Interviewer: A tyrosine followed by two glycines sits on a strand of our target, a twin-arginine translocation signal domain-containing protein. The target sequence is: MYRRRFLGMTACVAGLAGCIGESDRELYFHEGDPFIGFADMDNFSGTVRIVPSCRDEAVEVSITDGQPNESIPYVREELGEECSFEISIDNEHAKSVHIRGTEYGGVGIDEDGEVTMAIEII

The binder is a nanobody, starting as: QVQLVESGGGLVQPGGSLRLSCVDSRSSSNYFLSNWYRQAPGKERELVAALFANGYKKYADSVKGRFTISRDNAKNTVYLQMRDLKPEDTAVYYCNLKLANETRGGPWGQGTQVTVSS

Structure prediction before any mutation:
Amino acid sequence: MYRRRFLGMTACVAGLAGCIGESDRELYFHEGDPFIGFADMDNFSGTVRIVPSCRDEAVEVSITDGQPNESIPYVREELGEECSFEISIDNEHAKSVHIRGTEYGGVGIDEDGEVTMAIEII
Amino acid sequence: QVQLVESGGGLVQPGGSLRLSCVDSRSSSNYFLSNWYRQAPGKERELVAALFANGYKKYADSVKGRFTISRDNAKNTVYLQMRDLKPEDTAVYYCNLKLANETRGGPWGQGTQVTVSS
Repeated sequence: MYRRRFLGMTACVAGLAGCIGESDRELYFHEGDPFIGFADMDNFSGTVRIVPSCRDEAVEVSITDGQPNESIPYVREELGEECSFEISIDNEHAKSVHIRGTEYGGVGIDEDGEVTMAIEII
Repeated sequence: QVQLVESGGGLVQPGGSLRLSCVDSRSSSNYFLSNWYRQAPGKERELVAALFANGYKKYADSVKGRFTISRDNAKNTVYLQMRDLKPEDTAVYYCNLKLANETRGGPWGQGTQVTVSS
């Protein structure tokens, strides 16, 4: 559902539905902005598999002592794009997450070995 | 215990340069998001620059082309290189380094004052 924000009622005379203020643009992630990235992986060693709803290919990333061998590659191709991710650890499903157009996610592993997802709005 | 220490601020003339540093005393360097914010008196805190886990960088329009965010993993330090400074850049600057085990928000340090005045 497209979010419409009314910003400065008198400044948006024509095409109100297309009148997006600067603050609304800053609330959305733009083309090139990542959906998710690795955060603190503690001292985990193993494989993280990420399956996006918005792209054709999944990625598998090897982690050695908390260090990923590569970045998670998924970036937005348009303003405010959303995507869901299925995250598996060593071939066992661990978490499902939906990343909204205003969000950036951090994939981590806590001291108990549980997959975590922190969500930030810039 | 302060976990984040900002430094490098000061008084500078318009057109000058400063390099801000953010040193994190925590042992982890796996930040999924590294930010610089600023807050001028009587104004809301605003995002100045962001460094994403994949190396992508994002800037506020008002500073694009003049400021550069970067990270030195060996020193566990995040920088904000500021060039062509203007009076409207006068503010207290804060860093914020996000780990997956932290909730949104969090304590802010004292920051570092940048004053651009002739």

How do they meet?

Designer: Numbering sequentially along each chain, without an antibody scheme, that tyrosine is the target's Tyr104. The binder surrounds it with Phe32 and Leu33 from its first binding loop, CDR1, and Phe52 and Ala53 from CDR2. Every structure and outcome here is computed, and none is confirmed by experiment. Each round makes substitutions in the baseline, the best binder so far.

Interviewer: Are Phe32 to Asp, Ala53 to Pro and Arg104 to His together an improvement or a regression?

Designer: A predicted regression, so the baseline stays. Phe32 and Ala53 both make backbone hydrogen bonds to target Tyr104, while the binder's Arg104, in CDR3, pairs with target Glu103. The variant has no reliable pose. Burying aspartate could be costly, but the substitutions cannot be separated.

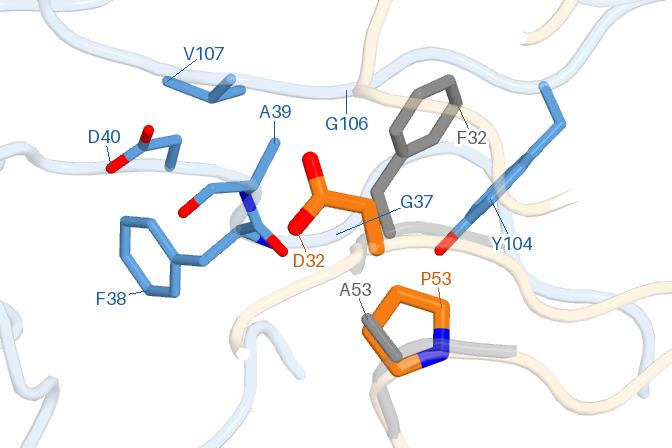
Phe32 to Asp and Ala53 to Pro on the earlier pose, with old side chains gray, new ones orange, and target residues including Ala39 and Tyr104 blue. Throughout, dashed lines are the polar contacts of just the one model drawn; some don't hold up in repeat predictions, and the text doesn't count them.

Interviewer: How do Leu99 to Ala, Ala100 to Val and Asn101 to Ser affect recognition?

Designer: Predicted recognition improves greatly, and all three CDR3 substitutions enter the baseline. Val100 keeps alanine's contact with target Ala39 and also reaches target Thr116. Position 99 only grazes the target before and after, and 101 has no lasting contact. Extra hydrophobic packing may help, though no substitution earns the credit alone.

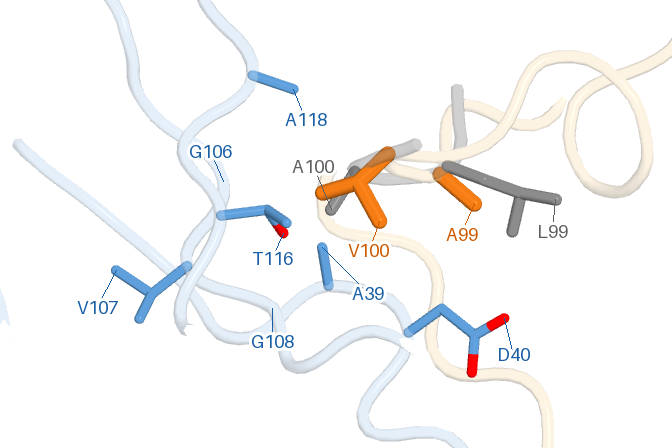
Ala100 to Val and Leu99 to Ala near target Ala39, Asp40 and Thr116.

Interviewer: Should Asn30 to Gln, Asn54 to Lys and Tyr56 to Asn count as a gain of binding?

Designer: No, predicted binding falls sharply, leaving no dependable pose. In the baseline, Asn30 hydrogen-bonds to the backbone of target Asp40 and Gly66. In CDR2, Asn54 and Tyr56 rest against target Pro34, and Tyr56 hydrogen-bonds to target Asp33. Losing that broad ring may contribute.

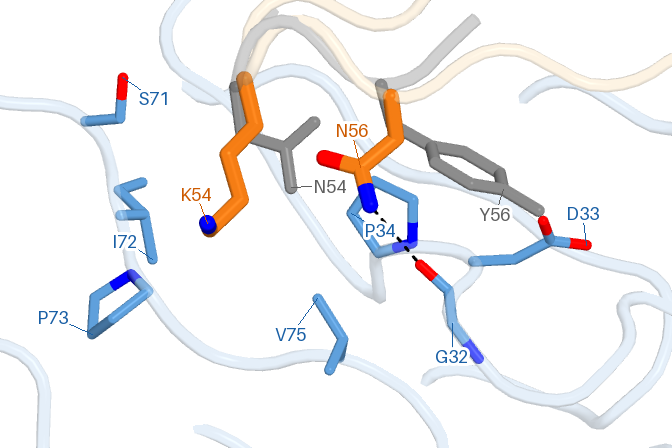
Tyr56 to Asn and Asn54 to Lys near target Gly32, Asp33 and Pro34.

Interviewer: Is Phe52 to Leu an improvement or a regression?

Designer: A regression in predicted binding. Leucine still meets target Pro34 and Tyr104 but loses target Phe29, suggesting that the ring fills this space better. The binder's Asn54 also trades target Pro34 for a hydrogen bond to target Ile72's backbone, and its Asp61 approaches the similarly charged target Glu26.

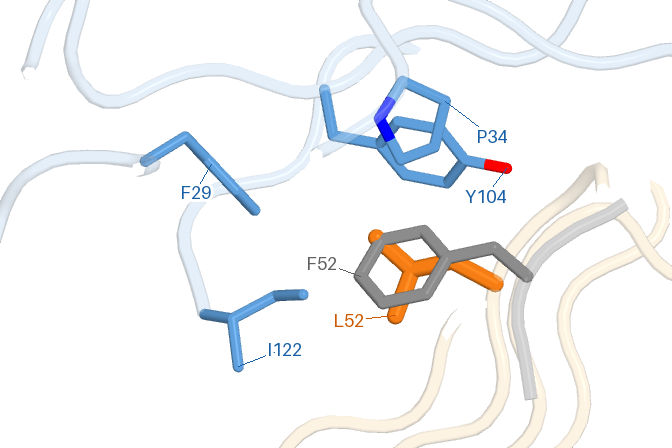
Phe52 to Leu among target Phe29, Pro34, Tyr104 and Ile122.

Interviewer: What happens to recognition with Tyr31 to Asn, Phe32 to Met and Arg104 to Lys?

Designer: It suffers badly in the prediction, and the pose becomes uncertain. Tyr31 only brushes target Phe38, and Arg104 now pairs with target Asp40. Since lysine keeps the charge, I suspect the loss of Phe32's ring against the target's Tyr104, Gly105 and Gly106, but this round cannot isolate it.

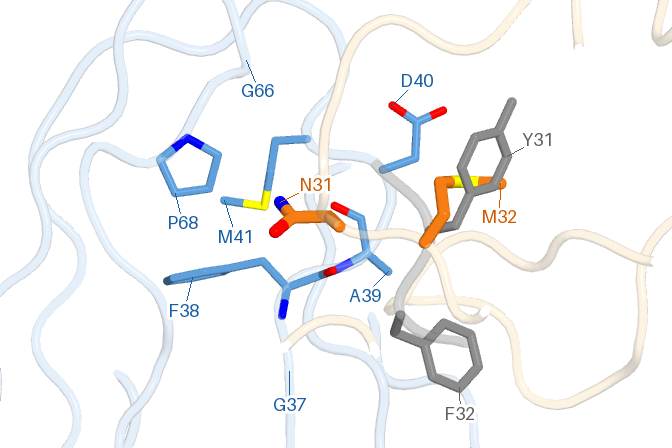
Phe32 to Met and Tyr31 to Asn on the earlier pose, near target Phe38 and Ala39.

Interviewer: Do Ser29 to His, Leu33 to Tyr and Val100 to Lys gain binding?

Designer: No, a large loss is predicted, with no convincing pose. Ser29 has only glancing contacts in this baseline, while Leu33 lies against target Tyr104 and Glu120, and Val100 against target Ala39 and Thr116. Every replacement is larger, so crowding is plausible.

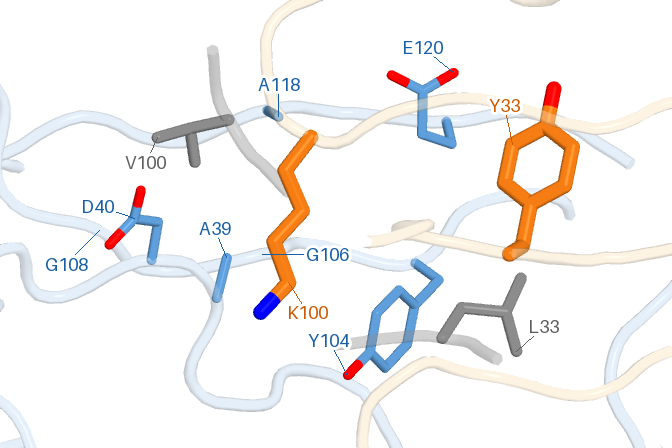
Val100 to Lys and Leu33 to Tyr near target Ala39, Tyr104 and Glu120.

Interviewer: Are Phe32 to Leu, Asn54 to Gly and Lys58 to Ala a step forward or back?

Designer: A long step back, as modelled. Together they remove the ring beside target Tyr104, a side chain against target Pro34, and CDR2's salt bridge to target Asp33. Without a trustworthy pose, I cannot divide the blame.

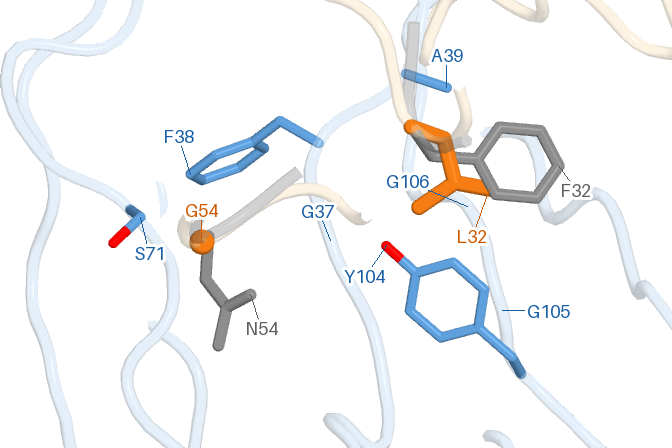
Phe32 to Leu and Asn54 to Gly on the earlier pose, near target Ala39, Ser71 and Tyr104.

Interviewer: How does Lys58 to Tyr alone affect recognition?

Designer: Predicted recognition suffers greatly. Lysine lies against target Asp33 and forms a salt bridge with it, whereas the tyrosine variant cannot be placed with confidence. This acidic loop probably favors a flexible, positive partner over a bulky neutral ring.

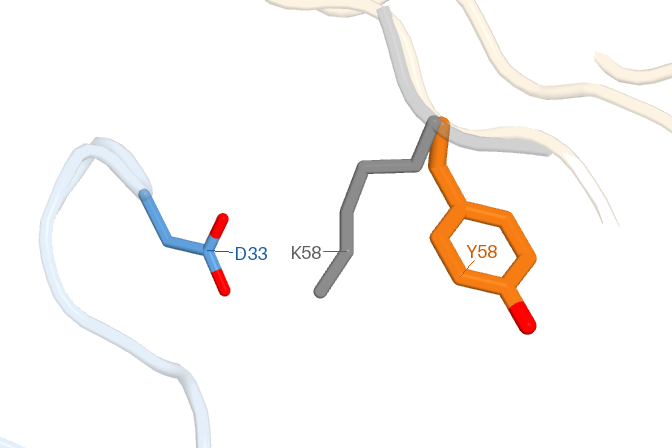
Lys58 to Tyr on the earlier pose, beside target Asp33.

Interviewer: Do Ser28 to Gly, Asn30 to Met and Arg104 to Glu make a gain-of-binding variant?

Designer: No, it loses heavily in predicted binding. Position 28 gives up a faint touch on target Asp40, and Met30 merely skims the surface where asparagine makes hydrogen bonds. Glu104 loses arginine's salt bridge to target Asp40 and finds no steady partner. Either polar loss could matter.

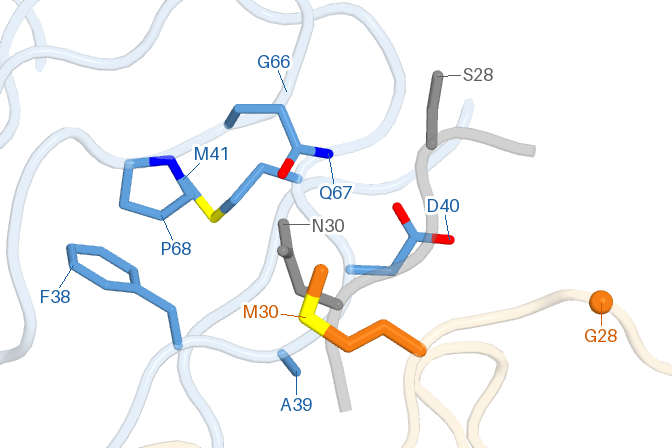
Asn30 to Met and Ser28 to Gly near target Ala39, Asp40 and Gly66.

Interviewer: Is Ser28 to Val an improvement or a regression?

Designer: A predicted improvement, so Val28 joins the baseline. Serine hardly reaches target Asp40, while valine sits against it, and the binder's Lys58 gains contact with target Tyr28. The branched side chain may add packing surface or help settle CDR1.

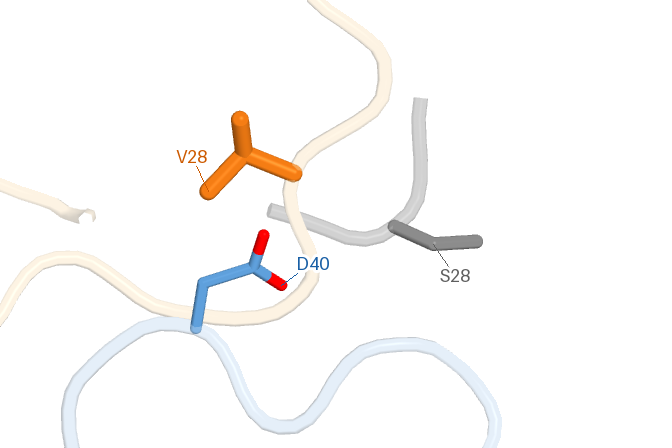
Ser28 to Val beside target Asp40, with the old binder laid onto the new pose.

Interviewer: Can you help me understand what Ser29 to Gly does to recognition?

Designer: Recognition is predicted to suffer. In the new baseline, Ser29 hydrogen-bonds with target Asp40, Met41, Gly66 and Gln67. Glycine keeps only light contact with target Asp40 and Gln67. Removing the hydroxyl and loosening the backbone probably undoes that network.

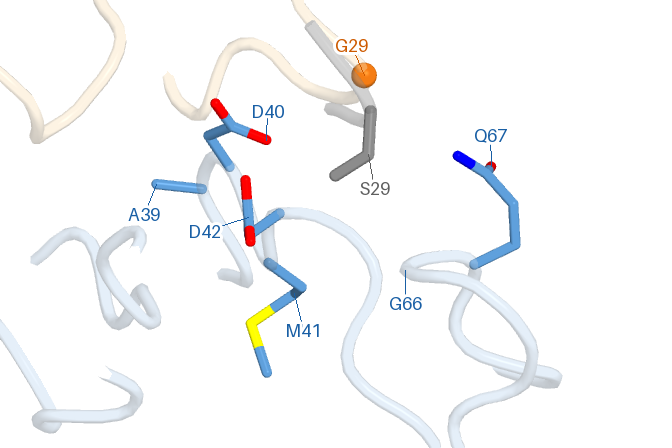
Ser29 to Gly near target Asp40, Met41, Gly66 and Gln67.

Interviewer: Should Phe32 to Leu alone count as a gain of binding?

Designer: No, computed binding drops steeply. Leucine retains target Ala39, Tyr104 and Gly106 but loses target Gly105, Ala118 and Glu120, along with the backbone hydrogen bond. The pose shifts, and the binder's Lys98 loses its salt bridge to target Glu120. Glycines leave the strand's backbone exposed, which probably suits a flat ring better than a branched chain.

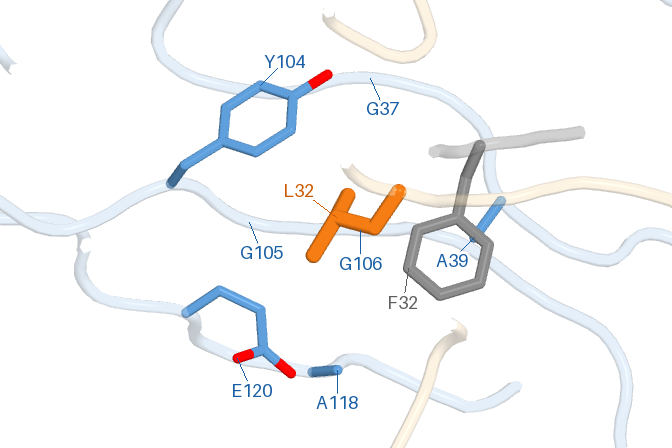
Phe32 to Leu against target Tyr104, Gly105, Gly106 and Glu120.

Interviewer: Do Phe32 to Ile, Phe52 to Gly and Asn54 to Leu improve on the baseline or fall behind?

Designer: They fall far behind in the prediction, with no credible pose. Both phenylalanines normally touch target Tyr104, and Phe52 and Asn54 meet target Pro34. Removing both rings likely hollows out the interface's center.

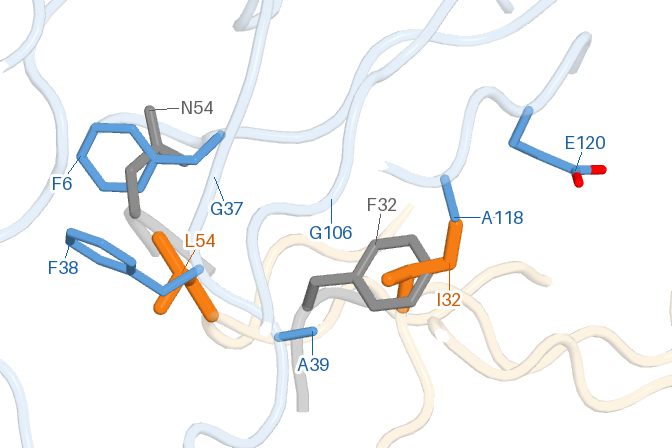
Phe32 to Ile and Asn54 to Leu with target Gly37, Phe38 and Ala39.

Interviewer: How does recognition respond to Phe32 to Trp, Ser101 to Gly and Glu102 to Thr?

Designer: Modelled recognition suffers severely, and no reliable pose emerges. Neither Ser101 nor Glu102 steadily touches the target, so suspicion falls on tryptophan being too large for phenylalanine's niche. An effect on CDR3's shape remains possible.

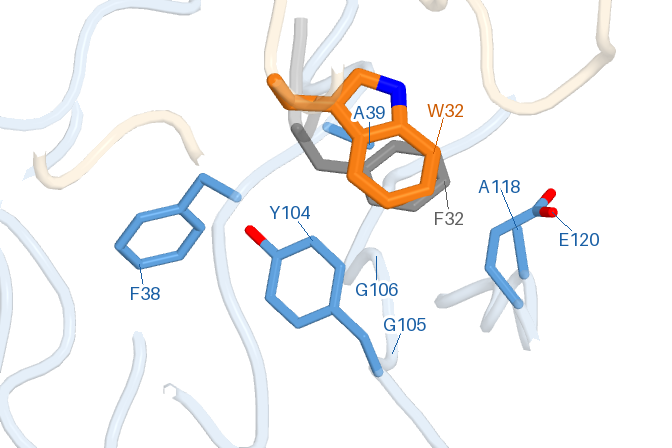
Phe32 to Trp among target Ala39, Tyr104, Gly106 and Ala118.

Interviewer: Is binding gained with Asn54 to Ser, Lys98 to Leu and Val100 to Pro?

Designer: No, the expected loss is large, and the pose is unresolved. Asn54 touches target Pro34, Lys98 pairs with target Glu120, and Val100 now only grazes the surface. Leucine cannot keep the salt bridge, and proline may distort CDR3, but neither effect is isolated.

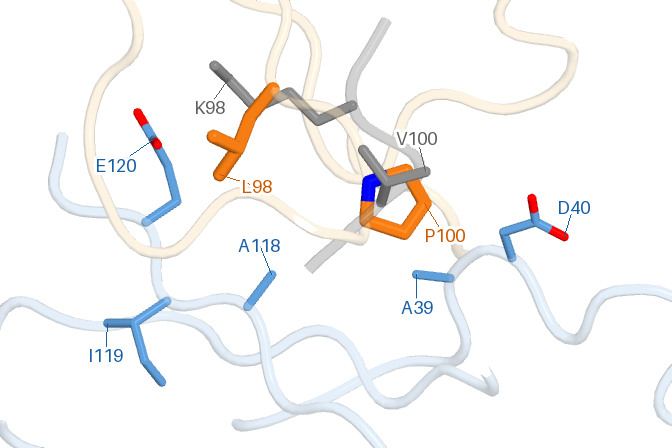
Val100 to Pro and Lys98 to Leu near target Asp40, Ala118 and Glu120.

Interviewer: Are Ser29 to Phe, Leu33 to Phe and Val100 to Leu an improvement or a regression?

Designer: A large predicted regression, without a dependable pose. Phenylalanine lacks the hydroxyl that Ser29 offers the target's Asp40 loop, and a ring at 33 may crowd target Tyr104. Val100's faint contacts say little about leucine's part.

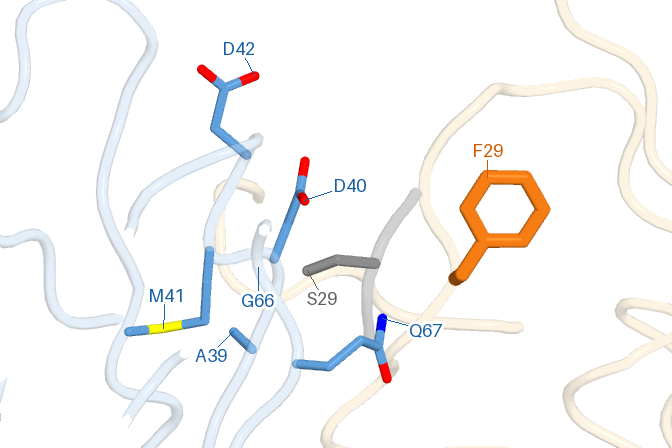
Ser29 to Phe on the earlier pose, near target Asp40, Met41 and Gly66.

Interviewer: What does Leu33 to Arg do to recognition?

Designer: Predicted recognition deteriorates sharply. Leucine nestles against target Tyr104 and Glu120. Arginine might seem a natural partner for that glutamate, yet yields no convincing pose. Compact hydrophobic packing may matter more here, which also fits the rounds containing tyrosine and phenylalanine at 33.

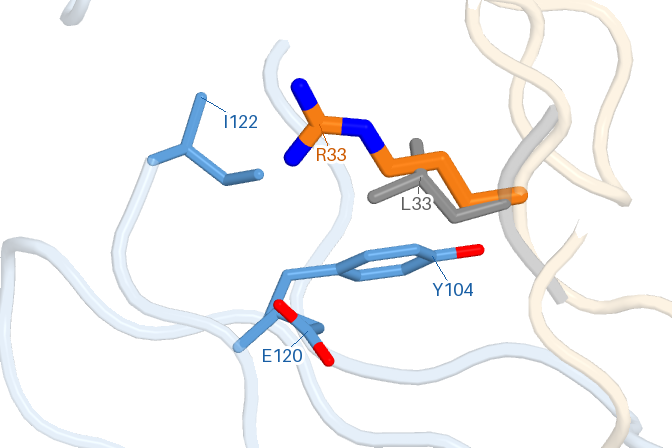
Leu33 to Arg on the earlier pose, near target Tyr104, Glu120 and Ile122.

Interviewer: Is Ala53 to Val a gain-of-binding substitution?

Designer: No, modelled binding is much weaker. Alanine fits against target Gly37, with its backbone hydrogen-bonded to target Tyr104. Valine meets target Phe38 instead, the pose moves, and the binder's Asn30 loses a hydrogen bond to target Ala39. There seems to be room for little more than a methyl group.

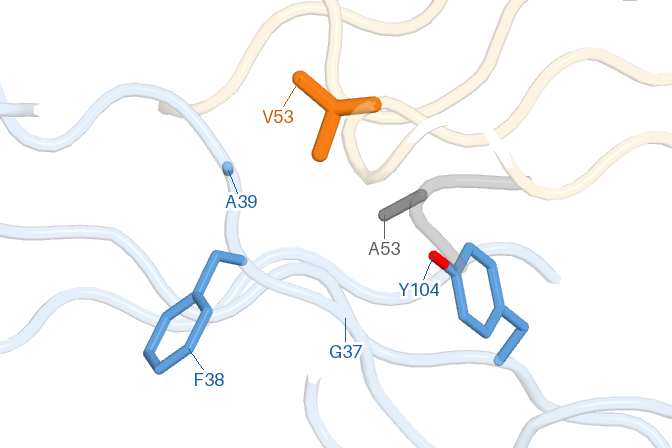
Ala53 to Val near target Gly37, Phe38 and Tyr104.

Interviewer: How does Ser29 to His alone affect recognition?

Designer: Recognition suffers in the prediction. Histidine keeps a hydrogen bond to target Asp40 and adds contacts with target Asp42, but loses serine's bonds to target Met41, Gly66 and Gln67. Serine's small size probably lets it link both target loops.

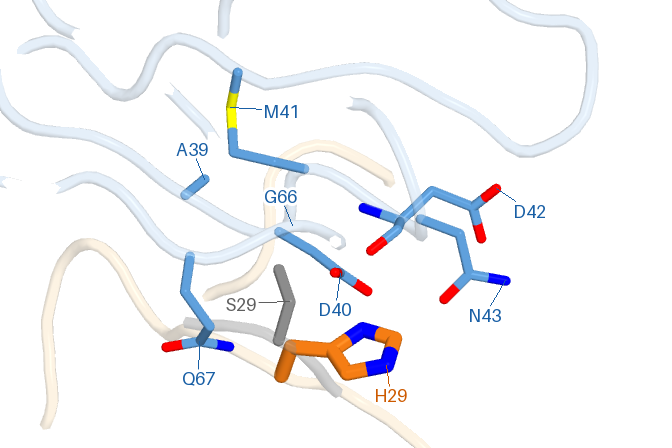
Ser29 to His near target Asp40, Asp42 and Gly66.

Interviewer: Which design comes out best overall?

Designer: The one carrying Ser28 to Val, Leu99 to Ala, Ala100 to Val and Asn101 to Ser. It is predicted to bind far better than the start, with moderate confidence in its interface. Its sequence is: QVQLVESGGGLVQPGGSLRLSCVDSRSVSNYFLSNWYRQAPGKERELVAALFANGYKKYADSVKGRFTISRDNAKNTVYLQMRDLKPEDTAVYYCNLKAVSETRGGPWGQGTQVTVSS

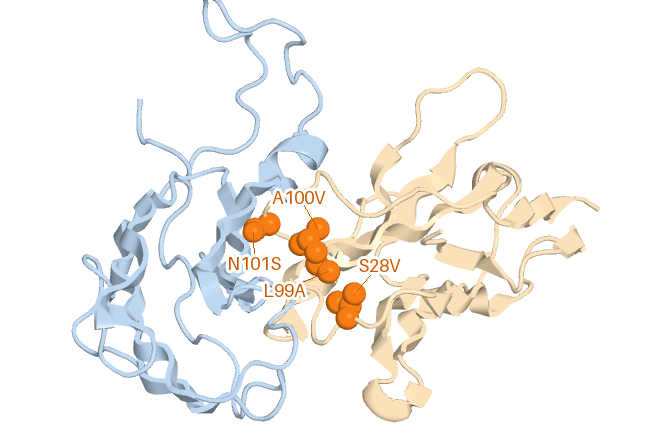
The final complex, with the target pale blue, the binder pale orange and side chains that differ from the start as orange spheres.

Interviewer: What does this target want from a binder?

Designer: The predictions favor a closely fitted hydrophobic core around target Tyr104. The binder supplies a flat Phe32 over the glycine stretch, a compact Leu33, an aromatic Phe52 and a tiny Ala53.

Around that core, they favor a small hydrogen-bonding Ser29 and a branched Val28 at target Asp40, and a positive Lys58 facing target Asp33. The binder's polar Asn30, aromatic Tyr56 and positive Lys98 also look useful, although they change only alongside other positions. Likewise, its Ala99, Val100 and Ser101 are supported only as a set.

The predictions argue against trading the rings at binder positions 32 and 52 for aliphatic chains, adding bulk at 29, 33 or 53, stripping the hydroxyl from 29, or removing the charge at 58.